# Reading the interface between an antibody Fv and a NETI motif-containing protein

The starting design was an antibody Fv of 233 residues, modelled against a NETI motif-containing protein from Bacillaceae. All structures and binding outcomes described here were computed rather than measured.

Target sequence: MKPKKQTFEVGANETISDCLARMEREGYRPVRRIEKPVFAQKNSKAEPKYVRQRIVFEGIRTDGNDFA

Starting design: VH: QVQLVQSGAEVKKPGASVKVSCKASGYTSTKGNVNWMRQAPGQGLEWMGWISPKSGRTTYADKFQGRVTFTLDTSISTAYMELSRLRSDDTAVYYCARPDPGLHSWLISKWGQGTLVTVSS VL: DVVMTQSPLSLPVTLGQPASISCRSSQSLLDSNVLGELHWYLQKPGQSPQLLIYLIDVRAWGVPDRFSGSGSGTDFTLKISRVEAEDVGVYYCMQEGLKTLTFGQGTKLEIK

This is the structural model for those sequences.
Amino acid sequence: MKPKKQTFEVGANETISDCLARMEREGYRPVRRIEKPVFAQKNSKAEPKYVRQRIVFEGIRTDGNDFA
Amino acid sequence: QVQLVQSGAEVKKPGASVKVSCKASGYTSTKGNVNWMRQAPGQGLEWMGWISPKSGRTTYADKFQGRVTFTLDTSISTAYMELSRLRSDDTAVYYCARPDPGLHSWLISKWGQGTLVTVSS
Amino acid sequence: DVVMTQSPLSLPVTLGQPASISCRSSQSLLDSNVLGELHWYLQKPGQSPQLLIYLIDVRAWGVPDRFSGSGSGTDFTLKISRVEAEDVGVYYCMQEGLKTLTFGQGTKLEIK
């Protein structure tokens, strides 16, 4: 049985639309979007450099319930 | 593709009831709720609640609980909103809205044309 | 209950100039006790609302790329990089939760 809540990360080579489509195929709707910037440092004294956004959707299973 | 066509404007006296219809054409899916909103003259949008075509279940915004009823007639693809014990501050344009079957089932993207309900003595 | 507050409520803009509309929620939409999605709608004069942007920054089909959304937590922004005449209308943010939906008050965009 699939969990009531599940997270779905948007892959580095995946669009947001692709991730949303994957969520819908698995029976989930997005209810929260979380963004976490990814930084990298060459050493402890170097200024961290932005690499990309890590986008995660929290999904709720839609079976048996009428969500909006 | 989906069109939502609402019933015509109405004029009502305080204490009366009004029933607004919302007919879907080109859309037979039971996925996605029918939402009802209203907009008083010069004011913003206000959500009233929804009804599920799949289950018939309803959710009413607290402000309207006890005065509003949502129903469906699936044989003619029509949703209804009935608001009772009307007051002058119920004067508004009433909208139905729902998901487009070609988009996400949770995403409100199709709106009816609106129905003006005027409540005056 | 989540309250959505827009600013400004009235936004006169010179044709061709950028515009920015703020939407602030009374509770963080990242809070585990507040399940919410943030969408933007445009209501042109004499028309029903139309979906513009959903899930903060995803443009609806057919929406020009001069429209963009951003934000997280409690603060959300709709930007128009270059206002055109057809952009006139009232812009609403809307928070969609599992049980209820909440609109901002609206921002009336006009060409001055």

Numbering runs sequentially along each chain and follows no antibody scheme. The light-chain loops lay along the target strand from Arg29 to Arg33, with light-chain Glu37 and Glu96 both forming salt bridges to target Arg29. In CDR-H3, heavy-chain His104 met a target helix, and heavy-chain Trp106 rested against target Arg29 and Pro30. In CDR-H2, heavy-chain Trp50, Ser52 and Ser55 gathered around Asp66 in a target loop.

Each design was built from and compared with the best one so far, called the template.

## Design 1: light-chain Leu30→Ser

The predicted affinity with light-chain Leu30→Ser about equalled the template's. In CDR-L1, leucine had both packed against target Arg32 and hydrogen-bonded to it through the backbone. Serine kept only the backbone bond, suggesting that the packing added little. Leucine stayed.

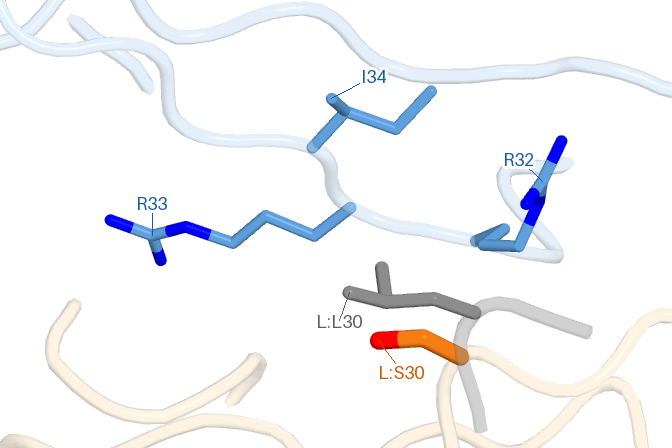
Light-chain Leu30→Ser is shown beside target Arg32, Arg33 and Ile34, with the old side chain gray, the new one orange and target residues blue. Only one of the repeated predictions is pictured each time, with dashes for its possible hydrogen bonds; the text goes by what most predictions agree on, which may be fewer bonds.

## Design 2: light-chain Ser32→Pro

According to the model, light-chain Ser32→Pro decreased binding. This CDR-L1 serine had only grazed target Arg32, and the variant could not be placed reliably on the target, so contacts cannot explain the loss. Proline was set aside.

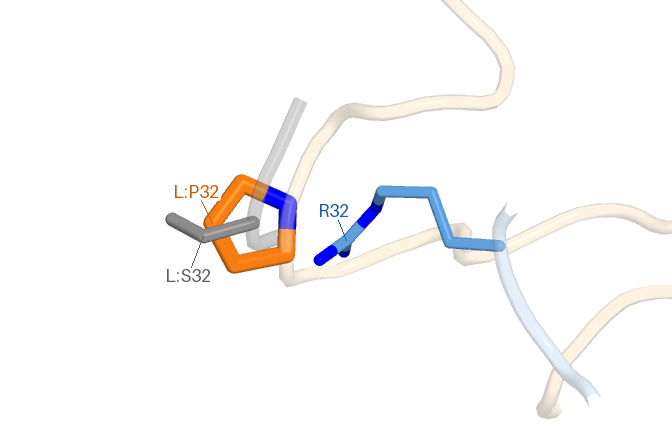
Light-chain Ser32→Pro is laid onto the earlier design's pose, beside target Arg32.

## Design 3: light-chain Leu35→Phe

For the light-chain Leu35→Phe variant, computed affinity was similar to the template's. Leucine in CDR-L1 had touched target Val31, and the larger ring also reached target Lys5 and Arg32. Nearby, light-chain Glu37 traded its salt bridge with target Arg29 for contacts with Arg32. These changes may have offset one another, and the mutation was not kept.

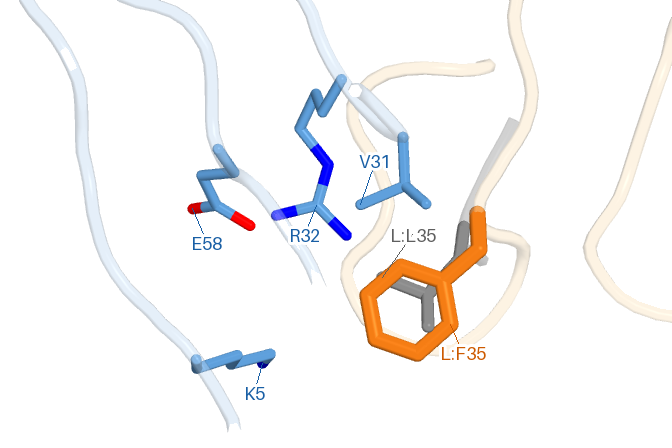
Light-chain Leu35→Phe appears with target Lys5, Val31, Arg32 and Glu58.

## Design 4: heavy-chain His104→Phe

The predicted affinity conferred by heavy-chain His104→Phe exceeded the template's. Histidine had leaned on target Leu20 and hydrogen-bonded to target Glu24, whereas phenylalanine kept only the Leu20 contact. Elsewhere, heavy-chain Trp50 gained packing against target Phe67, and light-chain Glu37 exchanged its salt bridge to target Arg29 for a hydrogen bond to the Arg32 backbone.

A nonpolar ring is cheaper to remove from water than histidine, so it plausibly suited this hydrophobic spot on the helix, though the distant shifts may also have helped. This design became the template.

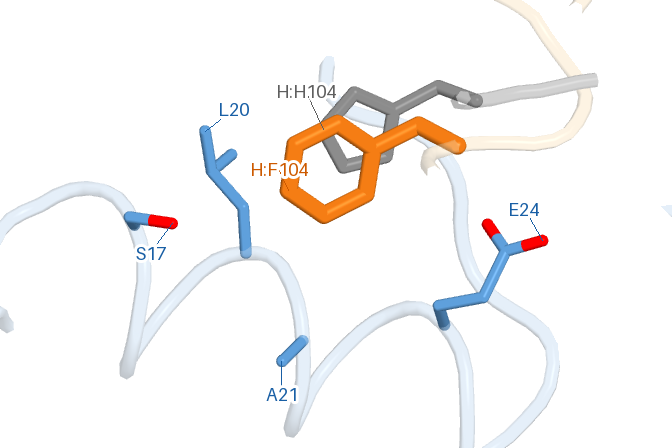
Heavy-chain His104→Phe appears with target Ser17, Leu20, Ala21 and Glu24.

## Design 5: light-chain Leu98→Val

In the model, light-chain Leu98→Val left binding essentially unaffected. The CDR-L3 leucine had contacted target Val31 and Phe67 and shared a backbone hydrogen bond with Ala68. The shorter valine met target Ile60 and Phe67 without that bond. Either side chain apparently found adequate hydrophobic partners, and leucine remained.

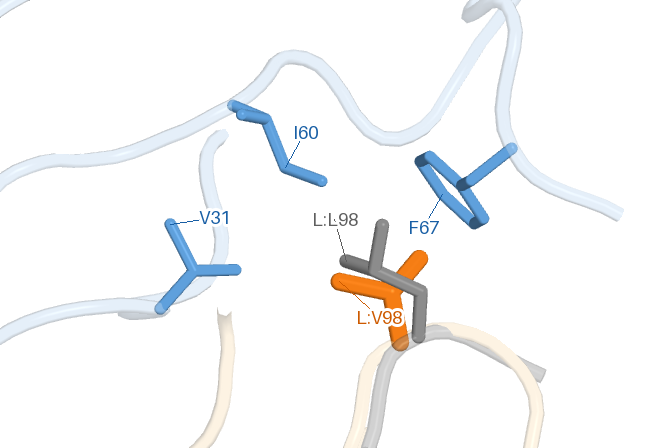
Light-chain Leu98→Val is shown with target Val31, Ile60 and Phe67.

## Design 6: heavy-chain Phe104→Leu

The heavy-chain Phe104→Leu variant had a predicted affinity close to the template's. Leucine preserved the contact with target Leu20, suggesting that nonpolar character mattered more than aromaticity. CDR-H1 gained hydrogen bonds to target Asn65, while heavy-chain Trp50 lost contact with target Phe67 and Ala68. The template kept phenylalanine.

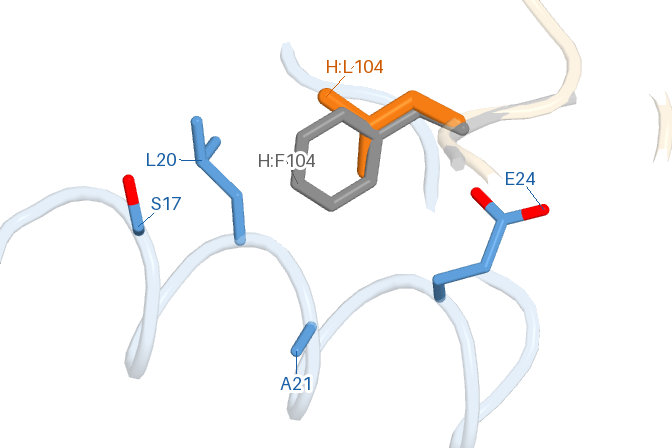
Heavy-chain Phe104→Leu is shown with target Ser17, Leu20, Ala21 and Glu24.

## Design 7: heavy-chain Asn33→Phe

The computed affinity with heavy-chain Asn33→Phe roughly matched the template's. Asparagine in CDR-H1 had hydrogen-bonded to the backbone of target Phe67. The ring, which cannot make that bond, merely brushed target Asp66 and Phe67, and heavy-chain Trp50 lost its packing against target Phe67 and Ala68. The contacts do not explain why these losses were tolerated. Asparagine stayed.

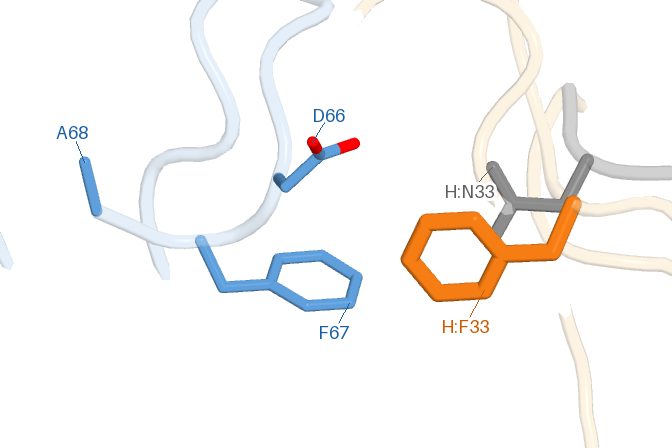
Heavy-chain Asn33→Phe appears beside target Asp66, Phe67 and Ala68.

## Design 8: light-chain Glu96→Gln

According to the model, light-chain Glu96→Gln increased binding. Glutamate in CDR-L3 had formed a salt bridge with target Arg29, while glutamine, similar in size but neutral, rested against target Ala68.

Losing a salt bridge can be favorable because a charged group must shed tightly held water to enter an interface. Here the pairing may not have repaid that cost. The mutation was carried forward alongside heavy-chain Phe104.

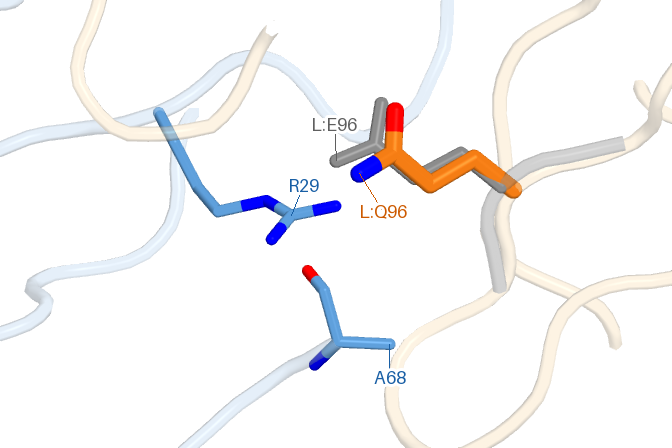
Light-chain Glu96→Gln is shown with target Arg29 and Ala68.

## Design 9: light-chain Leu101→Ile

For light-chain Leu101→Ile, predicted affinity was similar to the template's. Both isomers touched target Ala68 from CDR-L3, so moving the side chain's branch point seemed to matter little. Leucine was retained.

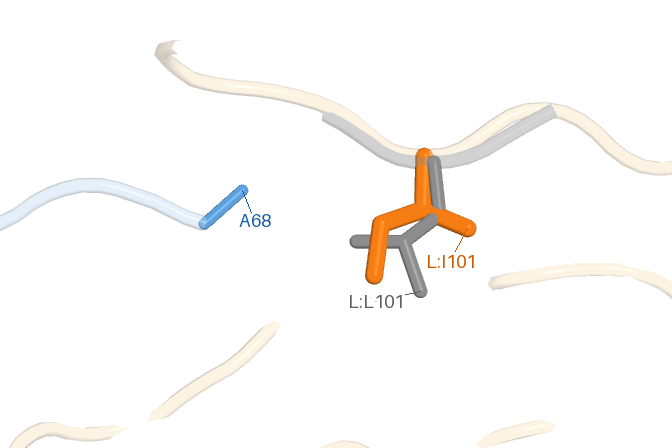
Light-chain Leu101→Ile appears beside target Ala68.

## Design 10: light-chain Glu37→Leu

The predicted affinity conferred by light-chain Glu37→Leu surpassed the template's. This CDR-L1 glutamate had lain against target Pro30, Val31 and Arg32, hydrogen-bonding to the backbone of Val31 and Arg32. Leucine kept just the packing against Pro30 and Val31.

Around it, light-chain Leu30 gained contact with target Arg32, light-chain Leu98 with target Val31, and the light-chain Gly97 backbone hydrogen-bonded to target Arg29. Light-chain Leu55 lost contact with target Pro30. Proline and valine offer a nonpolar surface, which probably suited leucine better than a carboxylate. The mutation joined the template.

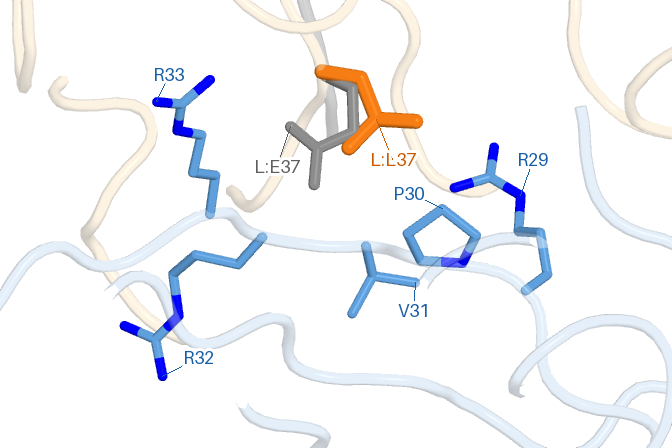
Light-chain Glu37→Leu is shown with target Arg29, Pro30, Val31, Arg32 and Arg33.

## Design 11: heavy-chain Phe104→Leu

On the updated template, heavy-chain Phe104→Leu left modelled binding about the same. Phenylalanine had touched target Leu20 and Ala21, while leucine reached only Leu20. As in design 6, nonpolar contact with Leu20 appeared sufficient. Phenylalanine stayed.

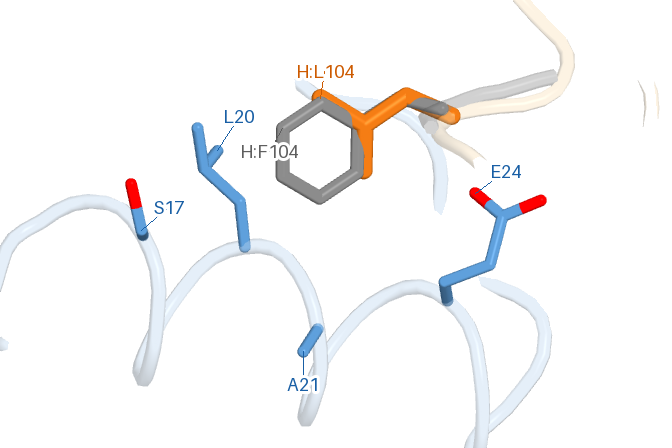
Heavy-chain Phe104→Leu appears beside target Ser17, Leu20, Ala21 and Glu24.

## Design 12: heavy-chain Arg57→Gly

The heavy-chain Arg57→Gly variant had much the same computed affinity as the template. Arginine in CDR-H2 had made a salt bridge with target Asp66 and a hydrogen bond to the backbone of target Gly64. Glycine, lacking a side chain, hardly reached Asp66, which suggests that those bonds brought little net benefit. The template was unchanged.

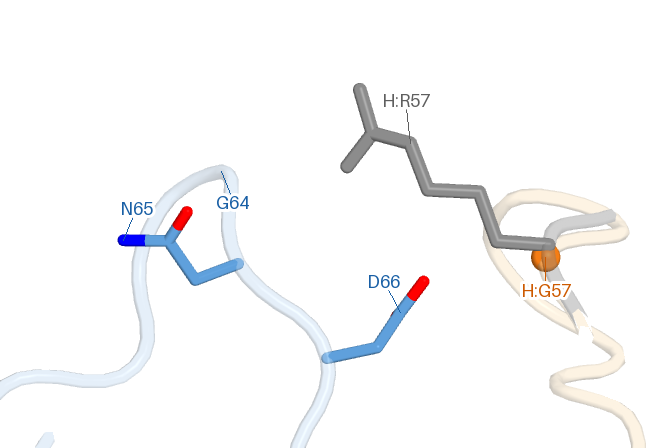
Heavy-chain Arg57→Gly is shown with target Gly64, Asn65 and Asp66.

## Design 13: heavy-chain Arg57→Leu

The predicted affinity with heavy-chain Arg57→Leu was about level with the template's. Leucine replaced arginine's polar bonds with simple packing against target Asp66. A positive charge again seemed dispensable, but with nothing gained, arginine remained.

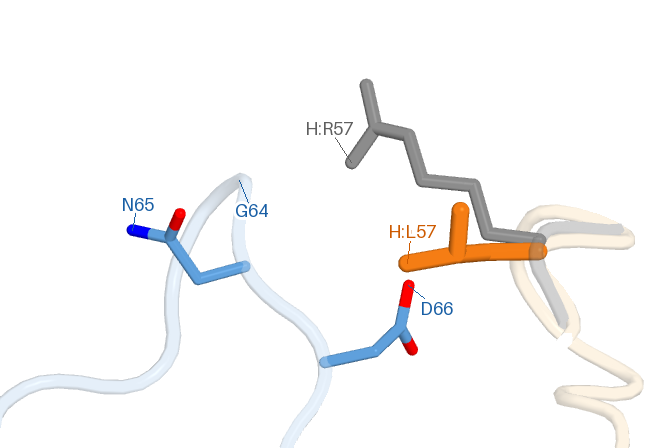
Heavy-chain Arg57→Leu appears with target Gly64, Asn65 and Asp66.

## Design 14: light-chain Ser32→Pro

According to the model, light-chain Ser32→Pro left this template's binding essentially unaffected. Serine and proline each only skimmed target Arg32. The same mutation had lowered predicted binding in design 2, so the intervening changes may have made proline's rigid backbone easier to accommodate, although these contacts do not show how. Serine stayed.

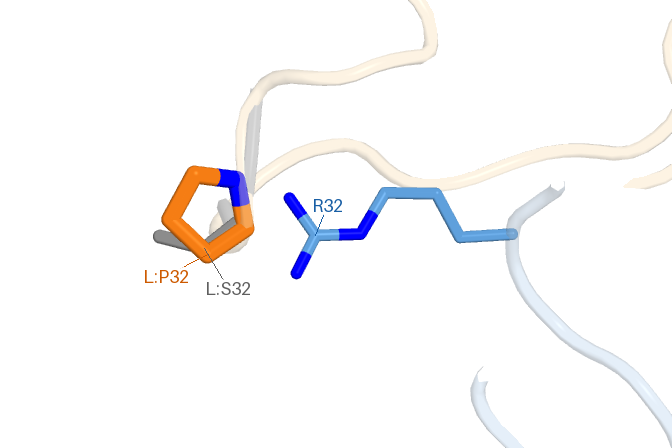
Light-chain Ser32→Pro is shown beside target Arg32.

## Design 15: heavy-chain Arg57→Lys

For heavy-chain Arg57→Lys, predicted affinity was similar to the template's. Lysine kept the positive charge yet only lay against target Asp66, without the salt bridge or the bond to target Gly64. Together with glycine and leucine, it pointed to a permissive position. The mutation was not adopted.

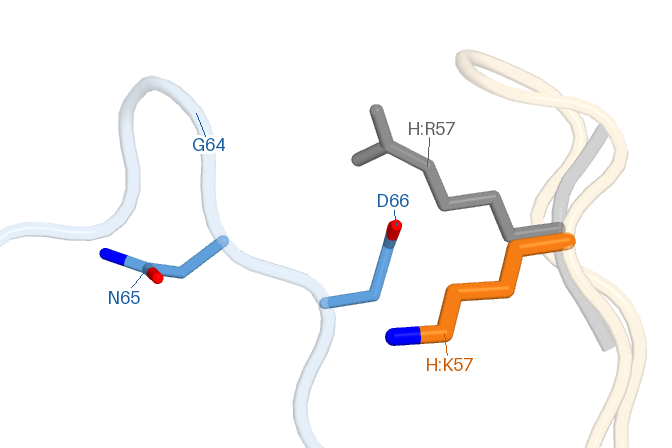
Heavy-chain Arg57→Lys appears beside target Gly64, Asn65 and Asp66.

## The final design

The best design carried heavy-chain His104→Phe + light-chain Glu96→Gln + light-chain Glu37→Leu. Its predicted binding was far better than the starting design's, and its interface was modelled with moderate confidence.

Final design: VH: QVQLVQSGAEVKKPGASVKVSCKASGYTSTKGNVNWMRQAPGQGLEWMGWISPKSGRTTYADKFQGRVTFTLDTSISTAYMELSRLRSDDTAVYYCARPDPGLFSWLISKWGQGTLVTVSS VL: DVVMTQSPLSLPVTLGQPASISCRSSQSLLDSNVLGLLHWYLQKPGQSPQLLIYLIDVRAWGVPDRFSGSGSGTDFTLKISRVEAEDVGVYYCMQQGLKTLTFGQGTKLEIK

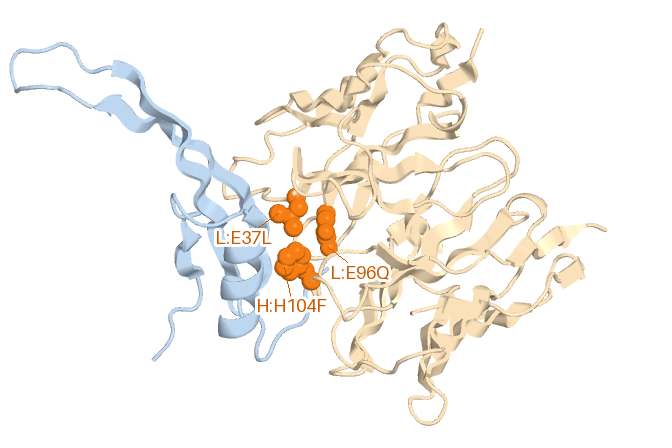
The whole final complex is shown with the target pale blue, the binder pale orange and the side chains that differ from the start as orange spheres.

## What this target wants from a binder

The predictions favored uncharged side chains at three positions. Heavy-chain 104 suited phenylalanine or leucine against target Leu20. Light-chain 37 suited leucine against target Pro30 and Val31. Light-chain 96 suited a neutral amide, which in the final model hydrogen-bonded to the backbone of target Ala68.

Other contacts appeared in both the starting and final models but were never tested by mutation. Heavy-chain Trp106 covered target Arg29 and Pro30, and heavy-chain Trp50, Ser52 and Ser55 held target Asp66. Light-chain Gly36 paired backbone to backbone with target Val31, light-chain Leu55 and Val58 met target Leu20 and Ile16 respectively, and light-chain Asp57 formed a salt bridge with target Arg33.

Heavy-chain 33 and 57 and light-chain 30, 35, 98 and 101 tolerated the substitutions tried without predicted gain. The models argued against histidine at heavy-chain 104 and against glutamate at light-chain 37 or 96, even with target Arg29 within reach. They also suggested caution with proline at light-chain 32, whose effect depended on the template.